Designing an antibody against a PEP-CTERM domain protein from Roseateles

How can an antibody cover a surface where nonpolar side chains lie among amides, hydroxyls and charged groups? Burying the first kind is favorable, while burying the others costs them their water unless they find new partners. This is the problem posed by a largely strand-built site on the PEP-CTERM sorting domain-containing protein from Roseateles. Every structure and binding outcome here is computed, not measured.

Target sequence: MKFKTLSSLSSLFMLGWLAVLGPANASPITYEFSGVVASDTAERGWQQFTGSFSFDSVALDAIADPSTAAYAHAGAPWGMSVSFDGGPALLLDSSFNMLVSNDLQGADQWGALAQNGSGSEVFSLSLIDVSASVFDSDALPLGGLTLGNFSFNSFRYESADAELQGQLGSLYCVAGCEAQPPVPVPEPGSLALVAAGLVAMLLRRQGSGR

Starting antibody Fv: VH: EVQLVESGGGLIQPGGSLRLSCAASGLTIGDFDMSWVRQAPGKGLEWVSVINSVGYTEYADSVKGRFTISRDNSKNTLYLQMNSLRAEDTAVYYCARLDRRRNSWGQGTLVTVSS VL: DIQMTQSPSSLSASVGDRVTITCQASQDILYFLNWYQQKPGKAPKLLIYDATKLQTGVPSRFSGSGSGTDFTFTISSLQPEDIATYYCQQQNFFTRTFGQGTRLEIK

Computed backbone of the complex, before any changes:
Amino acid sequence: MKFKTLSSLSSLFMLGWLAVLGPANASPITYEFSGVVASDTAERGWQQFTGSFSFDSVALDAIADPSTAAYAHAGAPWGMSVSFDGGPALLLDSSFNMLVSNDLQGADQWGALAQNGSGSEVFSLSLIDVSASVFDSDALPLGGLTLGNFSFNSFRYESADAELQGQLGSLYCVAGCEAQPPVPVPEPGSLALVAAGLVAMLLRRQGSGR
Amino acid sequence: EVQLVESGGGLIQPGGSLRLSCAASGLTIGDFDMSWVRQAPGKGLEWVSVINSVGYTEYADSVKGRFTISRDNSKNTLYLQMNSLRAEDTAVYYCARLDRRRNSWGQGTLVTVSS
Amino acid sequence: DIQMTQSPSSLSASVGDRVTITCQASQDILYFLNWYQQKPGKAPKLLIYDATKLQTGVPSRFSGSGSGTDFTFTISSLQPEDIATYYCQQQNFFTRTFGQGTRLEIK
């Protein structure tokens, strides 16, 4: 056994790496979004944007109030990336903060604010449900952000010489949102699934007259 | 240059109603969060209400149910409808944009609620 | 509403003194706190945003620190033109609240 010391060191490092790779942190939760620019004070002519954001599925709520929670993130892998009209990505990962409010003044609210390292570029999202029916607590929304469930949405972007605002057109989870899935559910019979799907599609897409 | 000019203040009896206006120039009020902030004589600042770019509104607890913020984008004008006025509503009312680093304030309009 | 409590309510100090004003939020607001200066008969002026960041054109003797619930505003060397009332204000995405204010006078 020619390299026992190397094997022992490798085993010790692998054990250390396994301890570091333990389930102390869940995978990042990542959403992708897109939307349209309604106004731009710099008149740059940007019309639309696409982007993504990621947050820690186990971030701690720093607020004692049970109706409002704040979740702070700094540095990779957290933060936001935004591109206007397919241009260069703006990397806004120095500071990324989410606020979640459940039934505050009669509404559920979700907000996110992302900044670059100098704070000179800021991108924010706001989702508001005036029926207070989207959240049942101020917990992290680990897969519950569905744009159609909110009464209002908006974005803002600001830099030293420009301010943009507009609205989201899409928002969907692309990673990590199944961190709390139930145990696997047995598949329903294929005929029942096809029939239910077909009826649902006919009722939604073709109107209710069927 | 941004200018915000409030008007419509005056003397009113308790229980009365008053509508404040804020004419904006150099700023398209429909694109931003616009607020009313008041200051009673010799007292501190109190945020009253906001309307955001998509028409969502919020109110301070002290005025909820009595005051209504609105805007007319064609006139670039913000409004505050004040009903059921009380003596404690006596204040200078400011129209303001209160973004995290971009702030604009009017000079204010005085509302006095007294019998 | 989130409550913002400033201390002290009034303060007298001499030119050149270091002045400190504190602000406490009723709940954690991260760093979403601003500081304003208001001179008599004038609208408020933003000095510091996001707890620590100096607004363009504001002298470097003004500074802010803190996060969470406890925040501090400092004038490192008081000048005669600093006679004013100072307000903290929380501004997260959902709510806005001012502190009661601190009246600063110079002896």
């Amino acid at each position: 056994m020619k390299f026992k010391t190397l094997s022992s060191l490798s085993s010790l490092f692998m054990l250390g790496w396994l301890a570091v790779l333990g389930p102390a942190n869940a995978s990042p939760i990542t959403y992708e979004f897109s939307g349209v620019v309604a106004s731009d004070t710099a008149e740059r002519g940007w019309q639309q944007f696409t982007g993504s954001f990621s947050f820690d599925s186990v971030a701690l709520d720093a607020i004692a109030d049970p109706s409002t929670a704040a979740y702070a993130h700094a540095g990779a892998p957290w933060g936001m990336s935004v591109s206007f009209d397919g241009g260069p990505a703006l990397l806004l990962d120095s500071s990324f903060n989410m606020l979640v409010s459940n039934d505050l003044q009669g509404a559920d609210q979700w907000g996110a604010l992302a900044q670059n390292g100098s704070g000179s570029e800021v991108f924010s999202l706001s989702l508001i449900d005036v029926s207070a029916s989207v959240f049942d607590s101020d917990a992290l929304p680990l897969g519950g952000l569905t744009l159609g469930n909110f009464s209002f949405n908006s974005f803002r972007y600001e830099s030293a010489d420009a301010e943009l605002q507009g609205q989201l057109g899409s928002l969907y989870c692309v990673a990590g949102c199944e961190a709390q899935p139930p145990v696997p559910v047995p598949e329903p019979g294929s005929l029942a699934l096809v029939a239910a799907g077909l009826v649902a599609m006919l009722l939604r897409r073709q109107g209710s007259g069927r | 240059e941004v200018q915000l000019v409030e008007s419509g203040g005056g003397l009113i009896q308790p229980g009365g109603s008053l509508r404040l206006s804020c004419a904006a120039s150099g700023l398209t009020i429909g694109d931003f969060d616009m607020s009313w902030v008041r200051q009673a004589p010799g007292k501190g600042l109190e945020w009253v209400s906001v309307i955001n770019s998509v028409g969502y509104t919020e109110y301070a607890d002290s005025v909820k149910g009595r005051f209504t913020i609105s805007r007319d984008n064609s006139k670039n004008t913000l409004y505050l409808q004040m009903n059921s006025l009380r003596a404690e509503d006596t204040a200078v009312y400011y129209c303001a944009r209160l973004d995290r680093r971009r702030n604009s304030w009017g000079q204010g309009t005085l509302v006095t609620v007294s019998s | 509403d989130i409550q913002m409590t400033q201390s002290p309510s009034s303060l007298s100090a001499s030119v050149g003194d270091r002045v400190t004003i504190t602000c406490q939020a009723s709940q954690d607001i991260l760093y979403f706190l601003n500081w304003y200066q208001q001179k008599p008969g004038k609208a408020p002026k933003l000095l510091i945003y996001d707890a620590t960041k100096l607004q363009t054109g504001v002298p470097s003797r003004f500074s802010g620190s803190g996060s969470g619930t406890d925040f501090t505003f400092t004038i490192s060397s008081l000048q005669p033109e600093d006679i004013a009332t100072y307000y903290c204000q929380q501004q997260n995405f959902f709510t806005r609240t001012f502190g009661q204010g601190t009246r600063l006078e110079i002896k």

Numbering runs sequentially along each chain. Antibody residues are marked heavy-chain or light-chain, and unmarked residues belong to the target. Each variant is made from and compared with the working design, the best so far.

What do heavy-chain F32H in CDR-H1 and D99S in CDR-H3 do together?

Prediction: Affinity decreases sharply. Heavy-chain Phe32 rested against Glu163, and histidine only grazes it. Serine removes a like charge near that glutamate, but the antibody shifts and heavy-chain Arg97 loses its salt bridge to it. Neither substitution can be blamed alone.

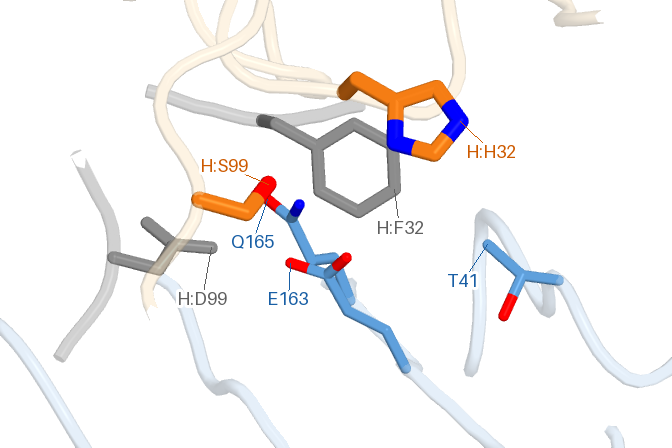
Heavy-chain F32H and D99S near Thr41, Glu163 and Gln165, with old side chains gray, new ones orange and target residues blue. These views use one predicted model apiece and draw its polar contacts as dashes; a bond that most other predictions lack is treated as absent in the text.

What happens with heavy-chain R97A and R100N, both in CDR-H3?

Prediction: Binding is far weaker, with no reliable placement of the antibody. The arginines paired with Glu163 and Glu158, respectively. Short, neutral replacements cannot form salt bridges, so this acidic patch probably needs at least some of that positive charge.

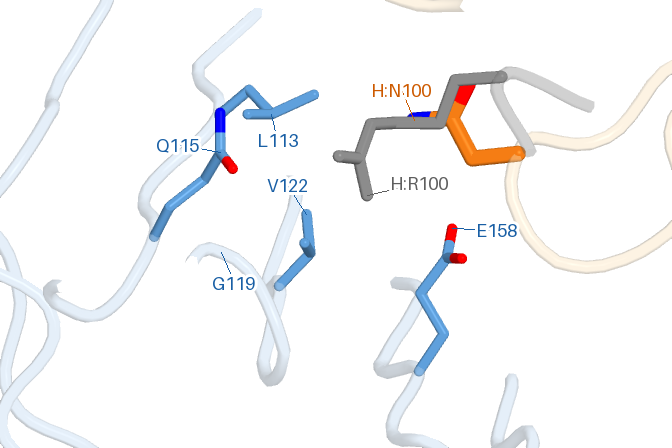
Heavy-chain R100N near Val122 and Glu158, with the variant laid onto the earlier design's pose.

How does light-chain F93L in CDR-L3 fare?

Prediction: Affinity increases. Leucine covers Leu99, Gly111 and Ala112 just as phenylalanine did, while neighboring light-chain Phe94 gains contact with Ser101 and Gly111. A smaller nonpolar side chain may let the loop settle against the strands. This variant becomes the working design.

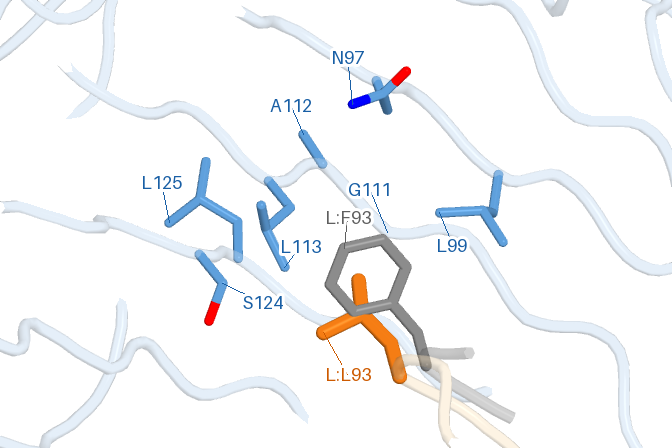
Light-chain F93L beside Leu99, Gly111 and Ala112.

What follows from pairing heavy-chain R102K with light-chain F94Y?

Prediction: The variant binds much worse. Lysine keeps the charge but loses arginine's salt bridges to Glu158 and Glu163 and its hydrogen bonds to the Ser159 and Ala160 backbone. Tyrosine leaves phenylalanine's patch around Leu99 and Trp110 for Ser126 and Ile128, perhaps to satisfy its hydroxyl. Either change could be responsible.

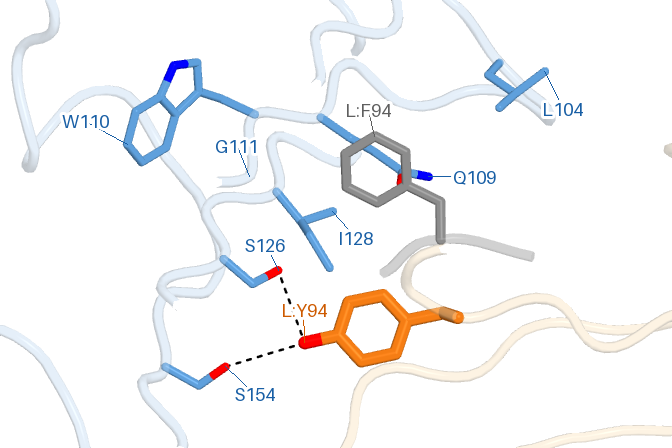
Light-chain F94Y among Gln109, Trp110, Ser126 and Ile128.

What is the effect of light-chain L30S in CDR-L1?

Prediction: Affinity falls steeply, and no dependable pose emerges. Leucine lay against Ala70 and Asn97. Serine is small and polar, so it may leave this edge of the interface poorly supported.

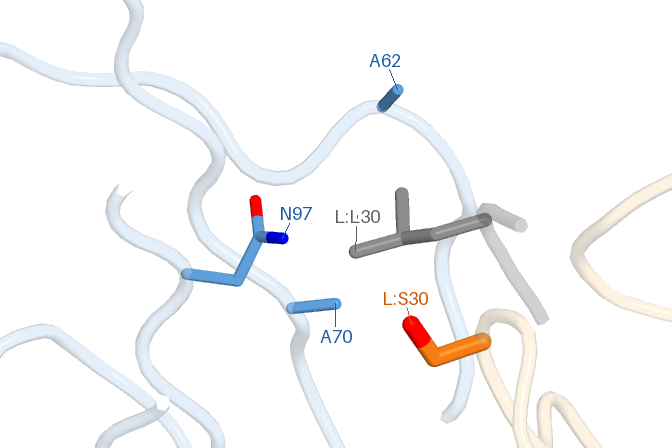
Light-chain L30S near Ala62, Ala70 and Asn97.

And heavy-chain V54T in CDR-H2?

Prediction: Affinity decreases. Threonine swaps a methyl for a hydroxyl and keeps contact with Phe152, but loses Ser154 and Gln167. Farther away, heavy-chain Arg102 loses its salt bridge to Glu158. These changes do not settle why so similar a side chain does worse.

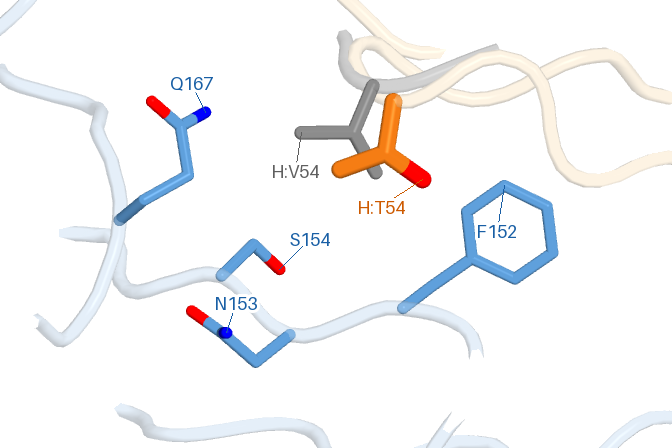
Heavy-chain V54T beside Phe152, Ser154 and Gln167.

What about heavy-chain F32P with V54I?

Prediction: Together they weaken binding greatly, leaving no trustworthy pose. Proline removes the ring that touched Thr41 and may distort CDR-H1, while isoleucine adds bulk where valine met Phe152. Their effects cannot be separated.

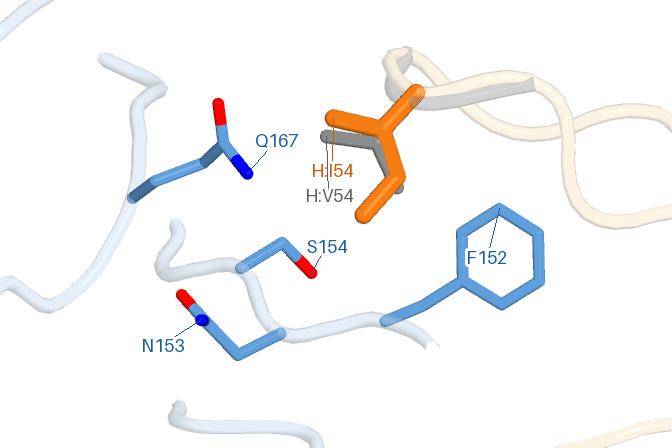
Heavy-chain V54I near Phe152 and Gln167, with the variant superimposed on the earlier design's pose.

How do heavy-chain E58Q in CDR-H2 and R101M in CDR-H3 behave?

Prediction: The pair strengthens binding. Glutamine trades glutamate's hydrogen bond with Gln109 for contact with Gln105. Arginine bonded to the Ser159 backbone, whereas methionine lies along Glu158 and Ser159 and bonds to Glu158 through its own backbone. Heavy-chain Arg100 and light-chain Phe32 also reach Leu113. Closer packing may outweigh the salt bridges to Glu158 that heavy-chain Arg100 and Arg102 give up. Both substitutions enter the working design.

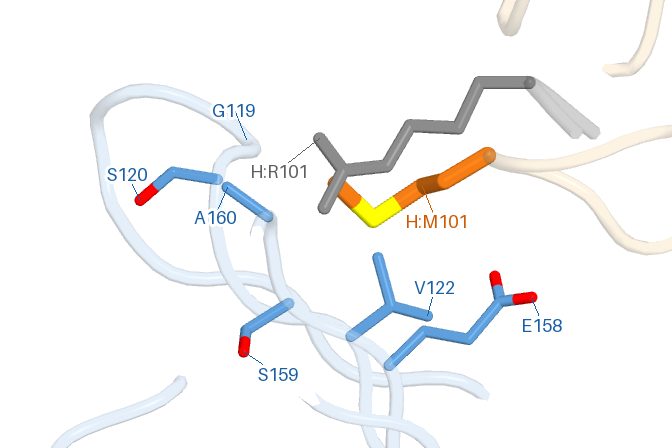
Heavy-chain R101M near Val122, Glu158 and Ser159.

What does heavy-chain S53A in CDR-H2 do alongside D99S?

Prediction: This variant binds better. Alanine rests on Gln165, which the old serine only brushed. At heavy-chain position 99, an aspartate close to Glu158 and Glu163 gives way to a hydrogen bond with Glu163, plausibly turning repulsion into attraction. Both are carried forward. The earlier loss with D99S may therefore reflect F32H, although the background also differed.

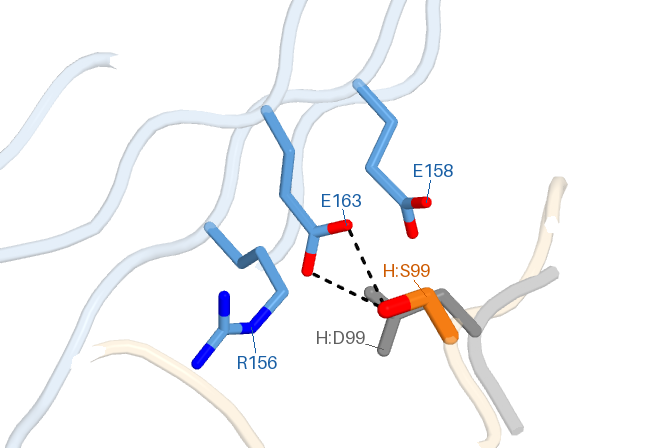
Heavy-chain D99S near Arg156, Glu158 and Glu163.

What results from heavy-chain R97D with light-chain L30Y?

Prediction: Affinity drops substantially. Aspartate replaces a salt bridge to Glu163 with a like charge, and heavy-chain Ser99 loses its bond there. Tyrosine reaches Ala62 and Ala72, where leucine by now makes only faint contact. Charge reversal is the likelier cause, though it is not tested alone.

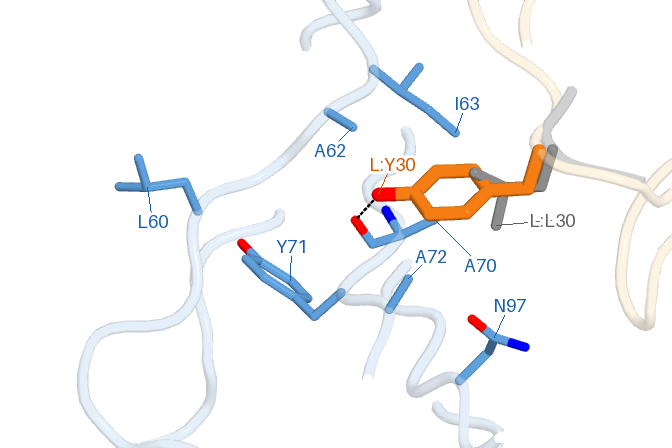
Light-chain L30Y near Ala62, Ala70 and Ala72.

How does the interface respond to heavy-chain D33Q and Y56Q?

Prediction: Binding weakens markedly. In CDR-H1, the salt bridge to Arg156 becomes a neutral hydrogen bond. In CDR-H2, tyrosine spanned Ala107, Ile128, Val130 and Phe152, of which glutamine keeps only Phe152. The antibody shifts, and new hydrogen bonds, including one to the Asn153 backbone, apparently fail to compensate.

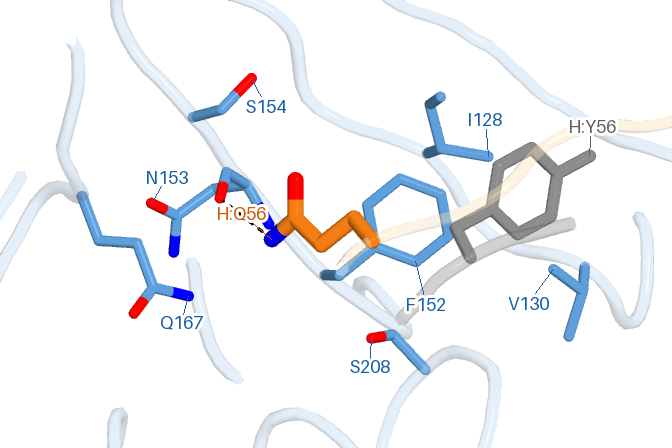
Heavy-chain Y56Q near Ile128, Val130, Phe152 and Asn153.

What if heavy-chain D31E is combined with Y56L?

Prediction: There is a large decrease in affinity. The longer glutamate stays on Ser39, but the backbone hydrogen bond to Arg156 disappears. Leucine reaches only Ile128. This nonpolar patch may need the breadth of an aromatic ring, although both variants that replace the tyrosine carry another substitution.

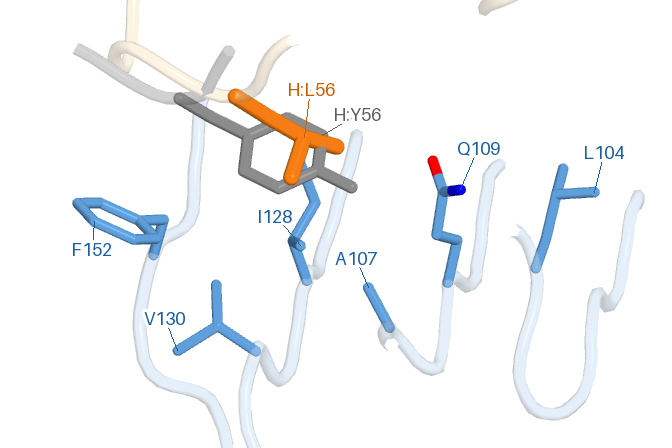
Heavy-chain Y56L near Ala107, Ile128, Val130 and Phe152.

What does heavy-chain R102H do?

Prediction: Affinity is about the same. Arginine bonded to the backbone of Ser159 and Ala160. Histidine bonds to that of Ser159 and Ala162 and lies against Glu158 and Ala160, suggesting that hydrogen bonding here matters more than a full charge. The working design keeps arginine.

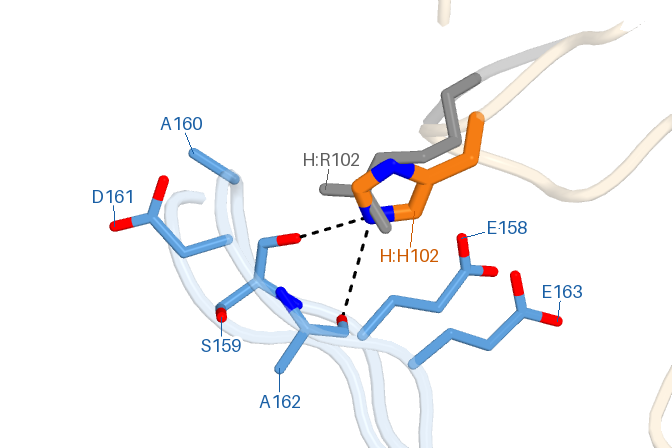
Heavy-chain R102H beside Glu158, Ser159, Ala160 and Ala162.

How do heavy-chain D33E and light-chain Q27V fare?

Prediction: Binding is essentially unchanged. Glutamate loses aspartate's salt bridge to Arg156, while valine in CDR-L1 settles on Ile63, which glutamine only skimmed. The effects may cancel, or both may be small. Neither substitution is kept.

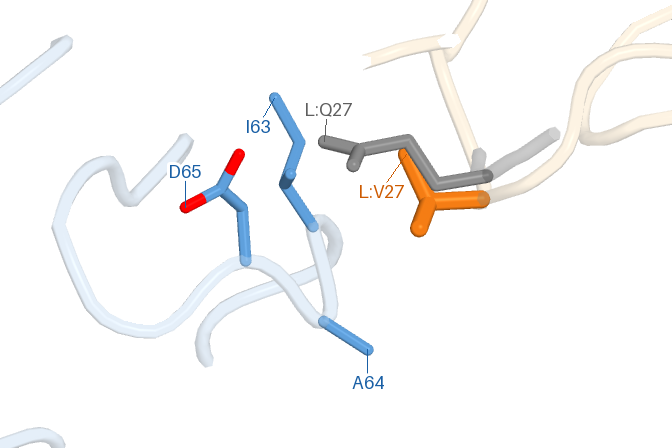
Light-chain Q27V near Ile63 and Asp65.

What comes of heavy-chain F32I with light-chain Y31R?

Prediction: The antibody binds far worse. Isoleucine keeps Glu163 but loses Thr41. In CDR-L1, tyrosine hydrogen-bonded to Ser95, Asn97 and Gln115, and the more flexible arginine retains only Ser95. Heavy-chain Asp33 also ends up near the like-charged Glu163. Losing either ring could contribute.

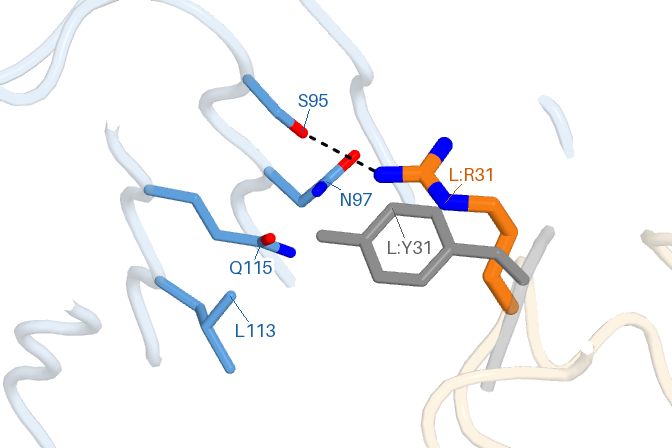
Light-chain Y31R near Ser95, Asn97 and Gln115.

What happens with heavy-chain V54D and light-chain Q55N?

Prediction: Affinity stays roughly level. Aspartate touches Phe152 but loses Gln167, and light-chain position 55 makes no lasting contact before or after. Threonine's earlier decrease is thus hard to attribute simply to polarity or to losing Gln167. The working design stands.

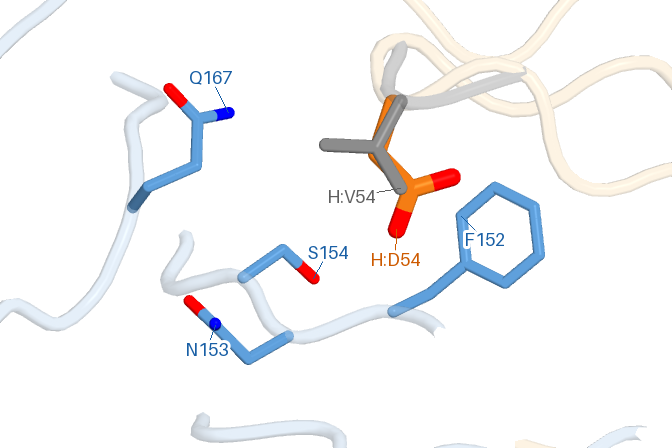
Heavy-chain V54D beside Phe152 and Gln167.

The best design overall carries heavy-chain S53A, E58Q, D99S and R101M with light-chain F93L. It has a confidently modeled interface and is predicted to bind far better than the start.

Final antibody: VH: EVQLVESGGGLIQPGGSLRLSCAASGLTIGDFDMSWVRQAPGKGLEWVSVINAVGYTQYADSVKGRFTISRDNSKNTLYLQMNSLRAEDTAVYYCARLSRMRNSWGQGTLVTVSS VL: DIQMTQSPSSLSASVGDRVTITCQASQDILYFLNWYQQKPGKAPKLLIYDATKLQTGVPSRFSGSGSGTDFTFTISSLQPEDIATYYCQQQNLFTRTFGQGTRLEIK

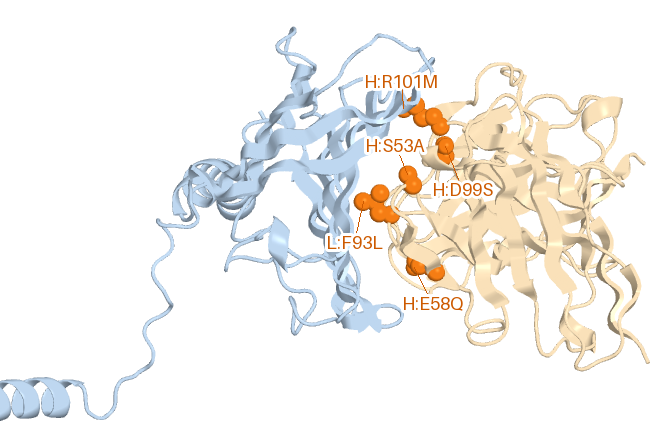
The final complex, with the target pale blue, the antibody pale orange and side chains that differ from the start as orange spheres.

At the acidic patch around Glu158 and Glu163, the predictions favor heavy-chain Arg97 as a counter-charge and a neutral hydrogen-bonding residue at heavy-chain position 99. Heavy-chain Arg100 and Met101 supply long side chains for packing, and arginine or histidine at heavy-chain position 102 engages the target's loop backbone. Acidic side chains facing this patch are best avoided.

On the nonpolar surfaces, the predictions favor heavy-chain Tyr56 across Ile128, Val130 and Phe152, and light-chain Leu93 and Phe94 around Leu99. They also favor keeping heavy-chain Phe32 against Thr41 and Glu163, light-chain Tyr31 among its polar partners, and leucine over serine at light-chain position 30. Every variant that replaces heavy-chain Phe32 or Tyr56, or light-chain Tyr31 or Phe94, is predicted to bind much worse. Those substitutions all come paired with others, so the case for each ring remains an inference.